The binder covered a largely basic surface on a MarR family DNA-binding transcriptional regulator from Hyphomicrobiales, running from the N-terminus along the first helix to a separate helical patch. All structures and outcomes described here were computed, and none was measured.

Target sequence: MSHPCFCILLRQAARKTSSVYDNALAPLGINVAQFSTLRKIRRAGSISLTELAHLSELDRSTMGRNVKVLQRMGLIEPAVSDDHRETSVTLTAEGRDLVERGGPLWDQAQEEIEAKLGEDGVEQLQSLLRSLD

Starting binder: SEELESFKAELRSSVARIESLLARLKAKRAAAGEAAEDEDADLVNAEQKFADVKTDAQLVQESPEVSDEQKEDLREFVRKHIAQIEALLAQ

The two are predicted to dock like this:
Amino acid sequence: MSHPCFCILLRQAARKTSSVYDNALAPLGINVAQFSTLRKIRRAGSISLTELAHLSELDRSTMGRNVKVLQRMGLIEPAVSDDHRETSVTLTAEGRDLVERGGPLWDQAQEEIEAKLGEDGVEQLQSLLRSLD
Amino acid sequence: SEELESFKAELRSSVARIESLLARLKAKRAAAGEAAEDEDADLVNAEQKFADVKTDAQLVQESPEVSDEQKEDLREFVRKHIAQIEALLAQ
Repeated sequence: MSHPCFCILLRQAARKTSSVYDNALAPLGINVAQFSTLRKIRRAGSISLTELAHLSELDRSTMGRNVKVLQRMGLIEPAVSDDHRETSVTLTAEGRDLVERGGPLWDQAQEEIEAKLGEDGVEQLQSLLRSLD
Repeated sequence: SEELESFKAELRSSVARIESLLARLKAKRAAAGEAAEDEDADLVNAEQKFADVKTDAQLVQESPEVSDEQKEDLREFVRKHIAQIEALLAQ
């Protein structure tokens, strides 16, 4: 018996997992990718799009589009920078408030995933991912 | 199998439908004088989800086997995506 395509399987696992976080973050009107990006900006204080893309393992053009969305939502804004050659961003007051409120919601999603997988399931998932290196 | 080939055809039809719906949404937003496409959160999100659907559909087209659970999960993803675009068109 052949196995289903592993790429399909892993993509479905990622979608199921992301849904848990997205559902938890829904009261804030953002998804898990957006929340992750905002937290990276908060940690940096001010960060260039190039560095933000690097930290997120995304190409520069994809990060540029994601940042424009967050700016349109009023959650980030251009930052003053000594380097006029690069665009940098920082959180607005609304963005900082949203990240603060999102922390407990993210923790709830983490706990839900841990409960669904169990201690052994979490360890097995990590081991499986290392095996794919 | 005939069931897998039927599912592959269903996905091709879904991709075409989503493409058509997105084209309509883009036209409606452009006519309304709203933000550029790469600054419109709804359009950016919809395009990213469409790219995911296309990737999954391509993988299914190339697969010798897809489980019933995998088929249903992808149908649900597609259905939710279509519903989101339709809701935006209704605004």

The target's first helix offered nonpolar C7 and I8 beside R11, Q12, R15 and K16. Binder helix 2 placed L59 on the nonpolar pair and D52 and D56 against the arginines, with helix 3 alongside. The start of helix 2 and the loop before it reached the other patch, around the target's N66, K68 and V69. Each design made substitutions in the parent sequence, the best binder predicted up to that point, and was compared with it.

## Design 1

E39→D, Q48→D, S63→H and F77→R made a poorer predicted binder. Loop residue H63 gained packing on the target's P4 and C5, but the shorter D48 lost the hydrogen bond to target N66. In helix 3, R77 put a positive charge beside target R15, where phenylalanine had packed. Either drawback could have contributed.

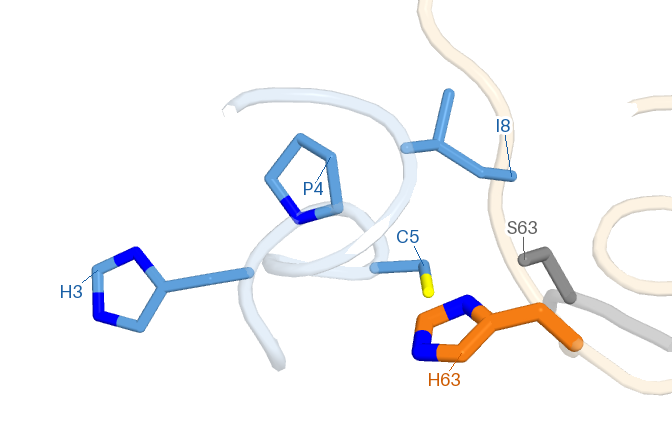
S63→H near the target's H3, P4, C5 and I8, with the old side chain gray, the new one orange and target residues blue. Dashes in these pictures mark polar contacts in a single prediction; the discussion ignores those that don't recur across predictions.

## Design 2

With E39→K, L59→M, E65→Q and E69→R, predicted affinity decreased sharply. No reliable pose emerged. Binder E39 had rested on target K68 and binder E69 had paired with target K16, so reversing their charges plausibly introduced repulsion.

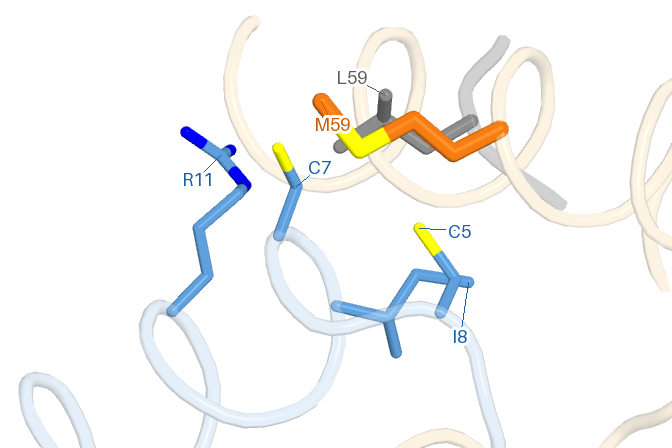
L59→M beside the target's C7, I8 and R11.

## Design 3

L59→G and F77→L brought a large predicted loss. The binder could not be placed with confidence. Glycine removed the side chain that had covered the target's C7 and I8, and it also tends to destabilize helices. Leucine's effect in place of the ring on target R15 could not be separated from this.

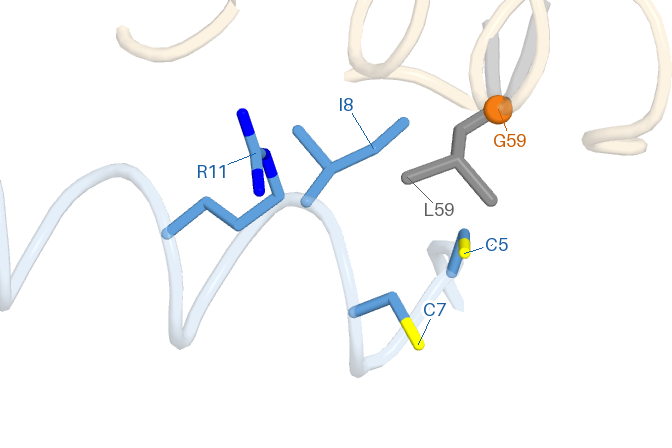
L59→G with the target's C5, C7, I8 and R11.

## Design 4

Combining K28→Q, E39→D, D52→T and S63→H gave a much poorer predicted binder, with no dependable pose. D39 and H63 had been compatible with a pose in design 1, and K28 in binder helix 1 had no stable target contact. Suspicion therefore fell on T52, which could not form aspartate's salt bridge with target R11.

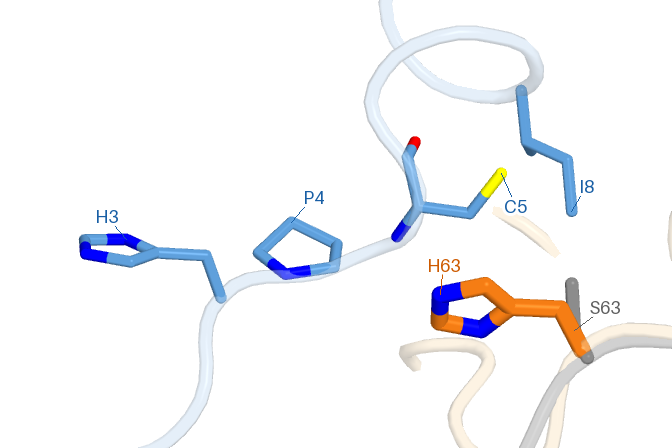
S63→H next to the target's H3, P4, C5 and I8.

## Design 5

Predicted affinity decreased greatly with D52→N and D56→L. The binder's placement became uncertain. These aspartates, one turn apart on helix 2, had supplied negative charge to the target's R11 and R15. Asparagine keeps the shape of aspartate without its charge, and leucine is nonpolar, so the arginines probably lacked suitable partners.

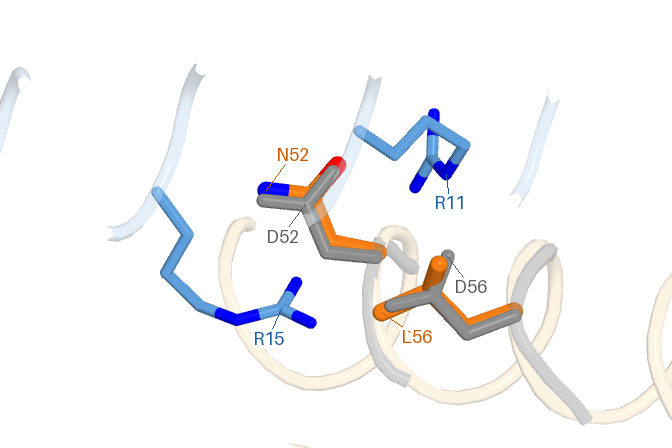
D52→N and D56→L, laid onto the parent's pose, by the target's R11 and R15.

## Design 6

V44→M and D73→W produced a large predicted loss. M44 in helix 2 reached target R65 as well as V69, while W73 in helix 3 lay across the target's Q12, R15 and K16. The extra packing apparently did not make up for losing the D73 salt bridge to target R15 and the hydrogen bond from binder Q48 to target N66.

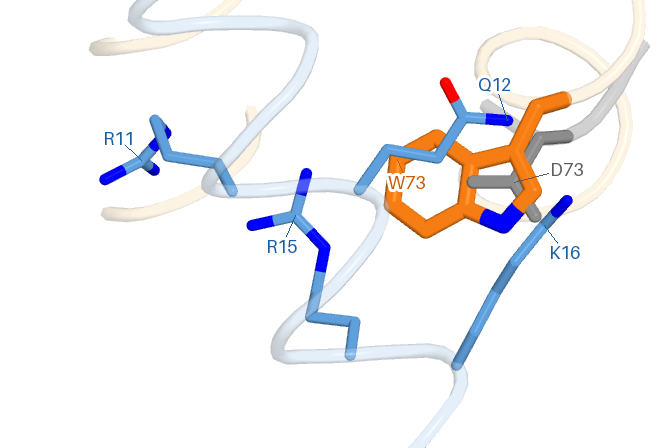
D73→W among the target's R11, Q12, R15 and K16.

## Design 7

The design carrying V44→H, D52→Y, E69→R and L74→I was a poorer predicted binder. H44 hydrogen-bonded to target N66 as binder Q48 let go of it. Y52 packed on the target's R11 and R15 but could not keep the salt bridge, and R69 turned an attraction to target K16 into a meeting of like charges. Weaker charge pairing was a likely cause.

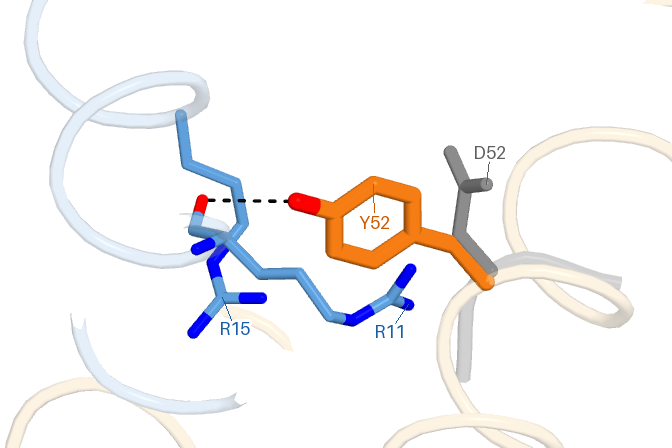
D52→Y at the target's R11 and R15.

## Design 8

A large predicted loss followed D52→E, D56→A, L59→F and Q70→F. No convincing complex was modelled. Alanine removed the charge facing the target's R11 and R15, while the new rings may have crowded target I8, on which both L59 and helix 3's Q70 had packed.

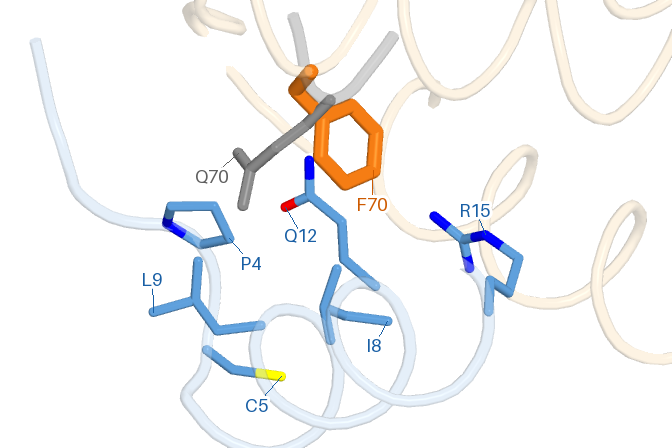
Q70→F near the target's P4, C5, I8 and Q12.

## Design 9

D52→L, L59→Y, E69→D and D73→V decreased predicted affinity steeply, leaving the pose unresolved. L52 and V73 replaced the acidic partners of the target's R11 and R15 with hydrocarbon, and Y59 brought a bulky ring to the site over target C7 and I8. No single cause could be picked out.

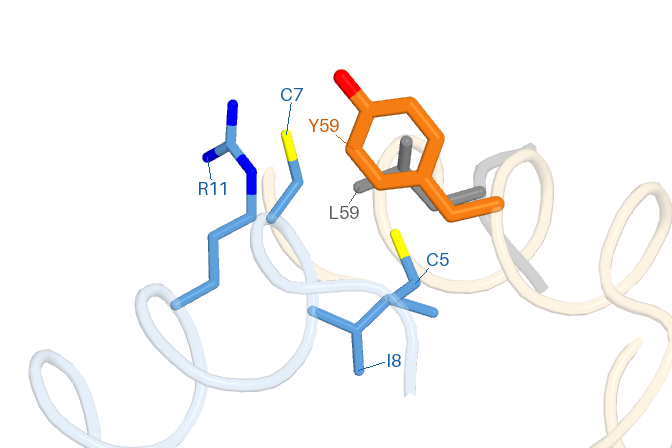
L59→Y by the target's C7, I8 and R11.

## Design 10

E39→R with D52→Y made a far poorer predicted binder. Loop residue 39 exchanged packing on target K68 for a backbone hydrogen bond to target R72. Y52 packed against and hydrogen-bonded with the target's R11 and R15, without a salt bridge. Both substitutions removed negative charge opposite a basic surface, which may have outweighed the new contacts.

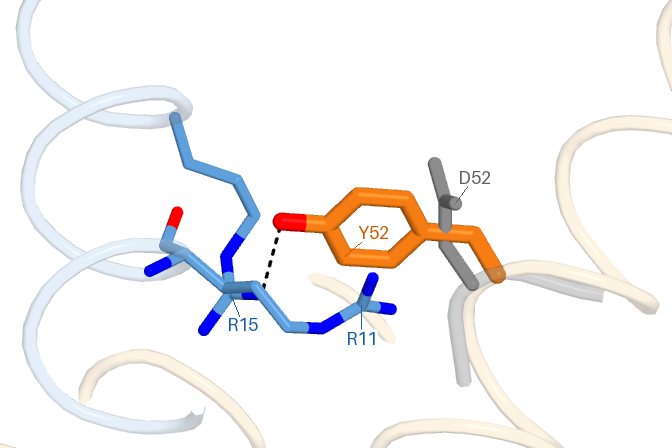
D52→Y alongside the target's R11 and R15.

## Design 11

D40→N, N45→V, Q70→E and D73→A resulted in a predicted loss. Binder positions 40 and 45 had little contact with the target before or after. E70 extended its reach to target Q12, but A73 only grazed that residue and gave up the salt bridge to target R15. Binder E39 also slipped off target K68.

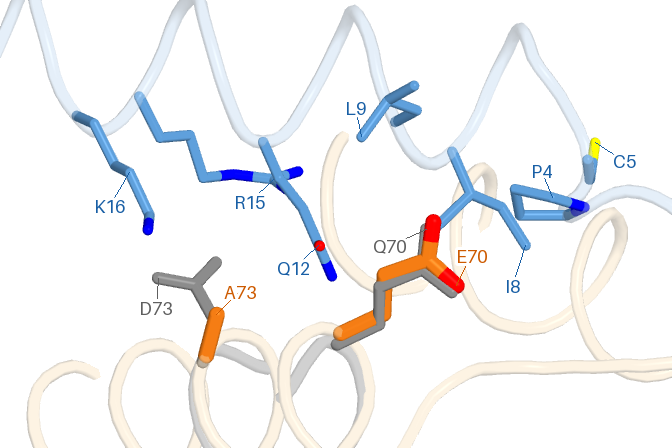
Q70→E and D73→A near the target's P4, I8, Q12 and R15.

## Design 12

With A41→N, V44→N, E65→N and L74→G, predicted affinity increased. Early in helix 2, A41 had only brushed target V69, whereas N41 packed on target V69 and M73 and hydrogen-bonded to target Q34. This added reach was a plausible source of the gain, though it was not tested alone.

Binder N44 kept the packing on target V69, loop residue N65 bonded to the backbone of target S2, and G74 made little contact. Binder E39 moved from target K68 to R72, and binder D73 switched its salt bridge from target R15 to K16. This design became the parent sequence.

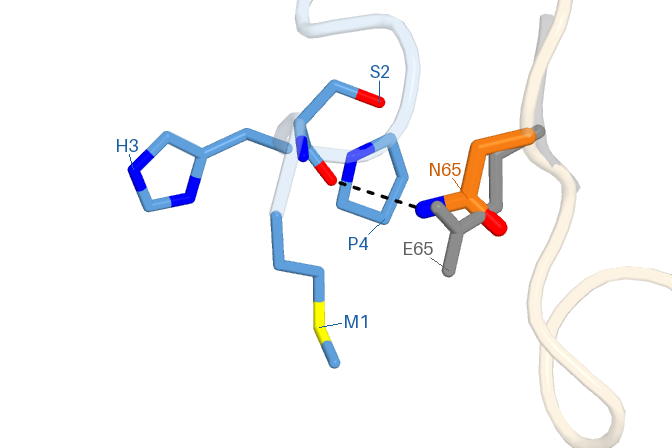
E65→N beside the target's M1, S2, H3 and P4.

## Design 13

A35→V and D73→R made a better predicted binder. V35 packed on target R72, as alanine had. R73 gave up the salt bridge to target K16 and lay against target Q12. Nearby, binder N65 and Q70 gained hydrogen bonds to the backbone of target C5, and binder S67 packed on target P4. This closer fit at the N-terminus may have outweighed the lost charge pair. Both substitutions passed into the new parent sequence.

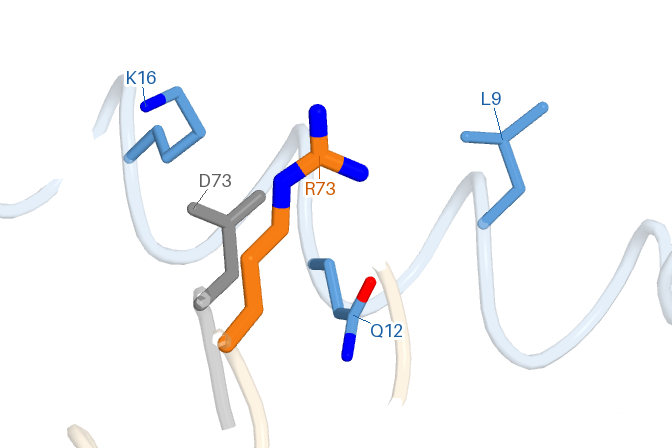
D73→R with the target's L9, Q12 and K16.

## Design 14

V35→Q, D56→W, V66→Q and R73→S led to a large predicted loss. The binder adopted a different pose, in which Q35 and W56 had no lasting contact and S73 hydrogen-bonded to target H84. Losing the D56 salt bridges to target R11 and R15 may have released it from the original site.

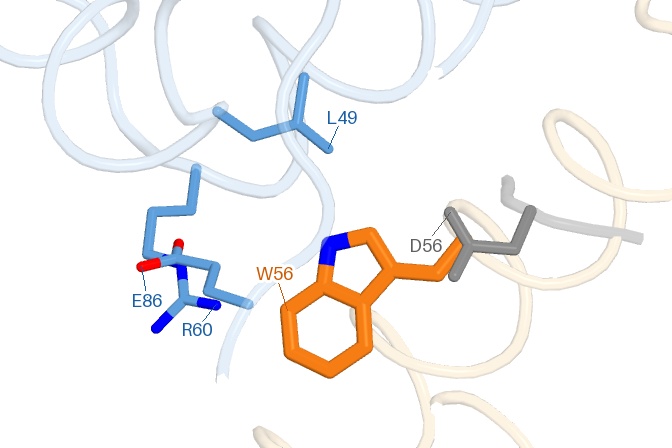
D56→W, with the old binder laid onto the new pose, near the target's L49, R60 and E86.

## Design 15

Predicted affinity decreased with N41→S, Q48→E, D52→E and G74→M. The small S41 largely withdrew from the target's Q34, V69 and M73, and E48 lost the hydrogen bond to target N66. E52 kept its charge but moved its salt bridge from target R11 to R15. New packing of M74 on target I8 apparently could not compensate.

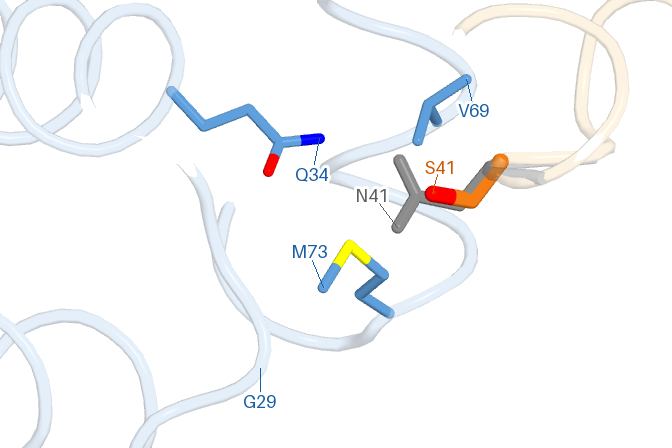
N41→S by the target's Q34, V69 and M73.

## Design 16

V35→A, D38→R, D56→K and N65→H gave a much poorer predicted binder that had no trustworthy pose. Binder D38 had paired with target K68, and binder D56 with target R11 and R15. Reversing those charges probably replaced attraction with repulsion on both patches.

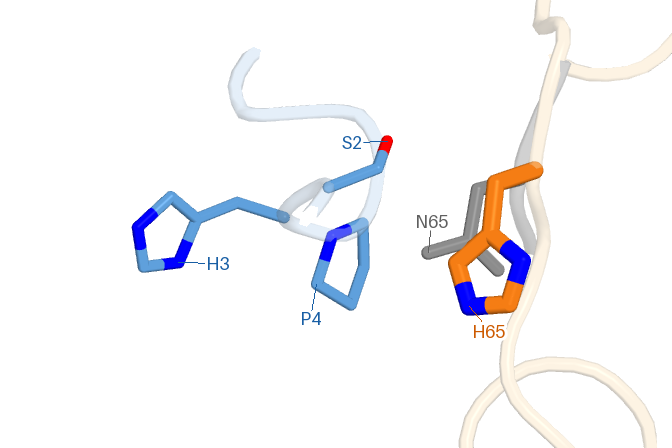
N65→H, laid onto the parent's pose, at the target's S2, H3 and P4.

## Design 17

D52→S and R73→K caused a large predicted loss. S52 hydrogen-bonded to the target's R11 and R15 but offered no countercharge. K73 left target Q12 for the like-charged target K16, and binder N65 lost its backbone bond to target C5. Even a chemically conservative exchange, here arginine to lysine, could come with different contacts.

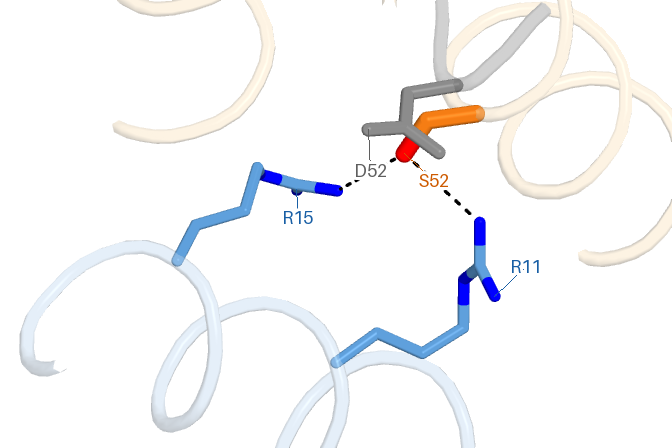
D52→S facing the target's R11 and R15.

## Design 18

With E34→Y, E39→W, N65→L and V66→I, predicted affinity decreased severely. The pose could not be established. Aromatic rings replaced acidic loop residues beside target R72, and leucine could not supply asparagine's side-chain hydrogen bond to the backbone of target S2. Lost polar partners offered a possible explanation.

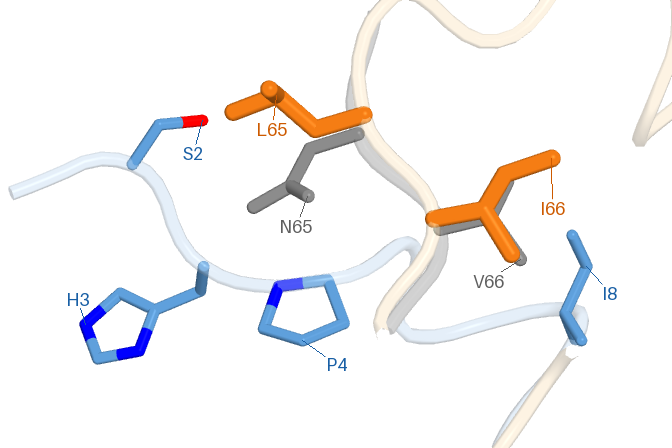
N65→L and V66→I, laid onto the parent's pose, near the target's S2, H3, P4 and I8.

## What the predictions favor

Design 13 was the best overall, a far better predicted binder than the start, with a confidently modelled interface. It carried A35→V, A41→N, V44→N, E65→N, D73→R and L74→G.

Final binder: SEELESFKAELRSSVARIESLLARLKAKRAAAGEVAEDEDNDLNNAEQKFADVKTDAQLVQESPNVSDEQKERGREFVRKHIAQIEALLAQ

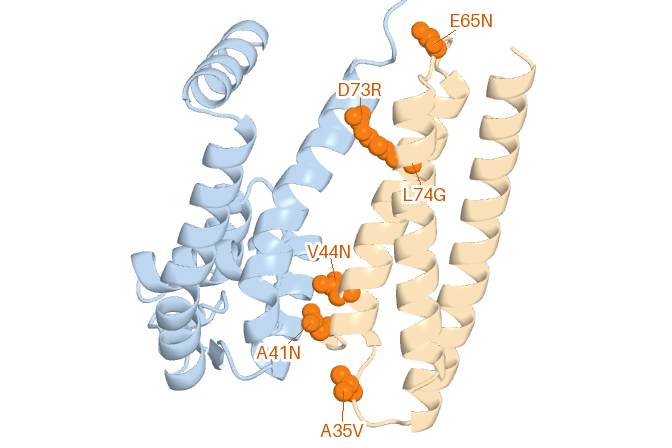
The whole final complex, with the target pale blue, the binder pale orange and side chains that differ from the start as orange spheres.

Because substitutions always came in groups, each preference is an inference. At the center, the predictions favored aspartates at binder positions 52 and 56 for the target's R11 and R15, beside leucine at 59 for target C7 and I8. Every design that altered one of these was a predicted loss. In helix 3, they favored F77 on target R15 and R73 on target Q12, so an acid was not needed everywhere.

At the edges, they favored neutral amides that could hydrogen-bond: binder N41 for target Q34, binder Q48 for target N66, and binder N65 and Q70 for the target's N-terminal backbone. Binder N41 and N44 also covered target V69, while the loop bearing V35 and acidic E34, D38 and E39 suited the target's K68 and R72. The changes to avoid were positive charge at binder positions 38, 39, 56, 69 or 77, and trading the central aspartates or leucine for bulky rings, even where these added packing.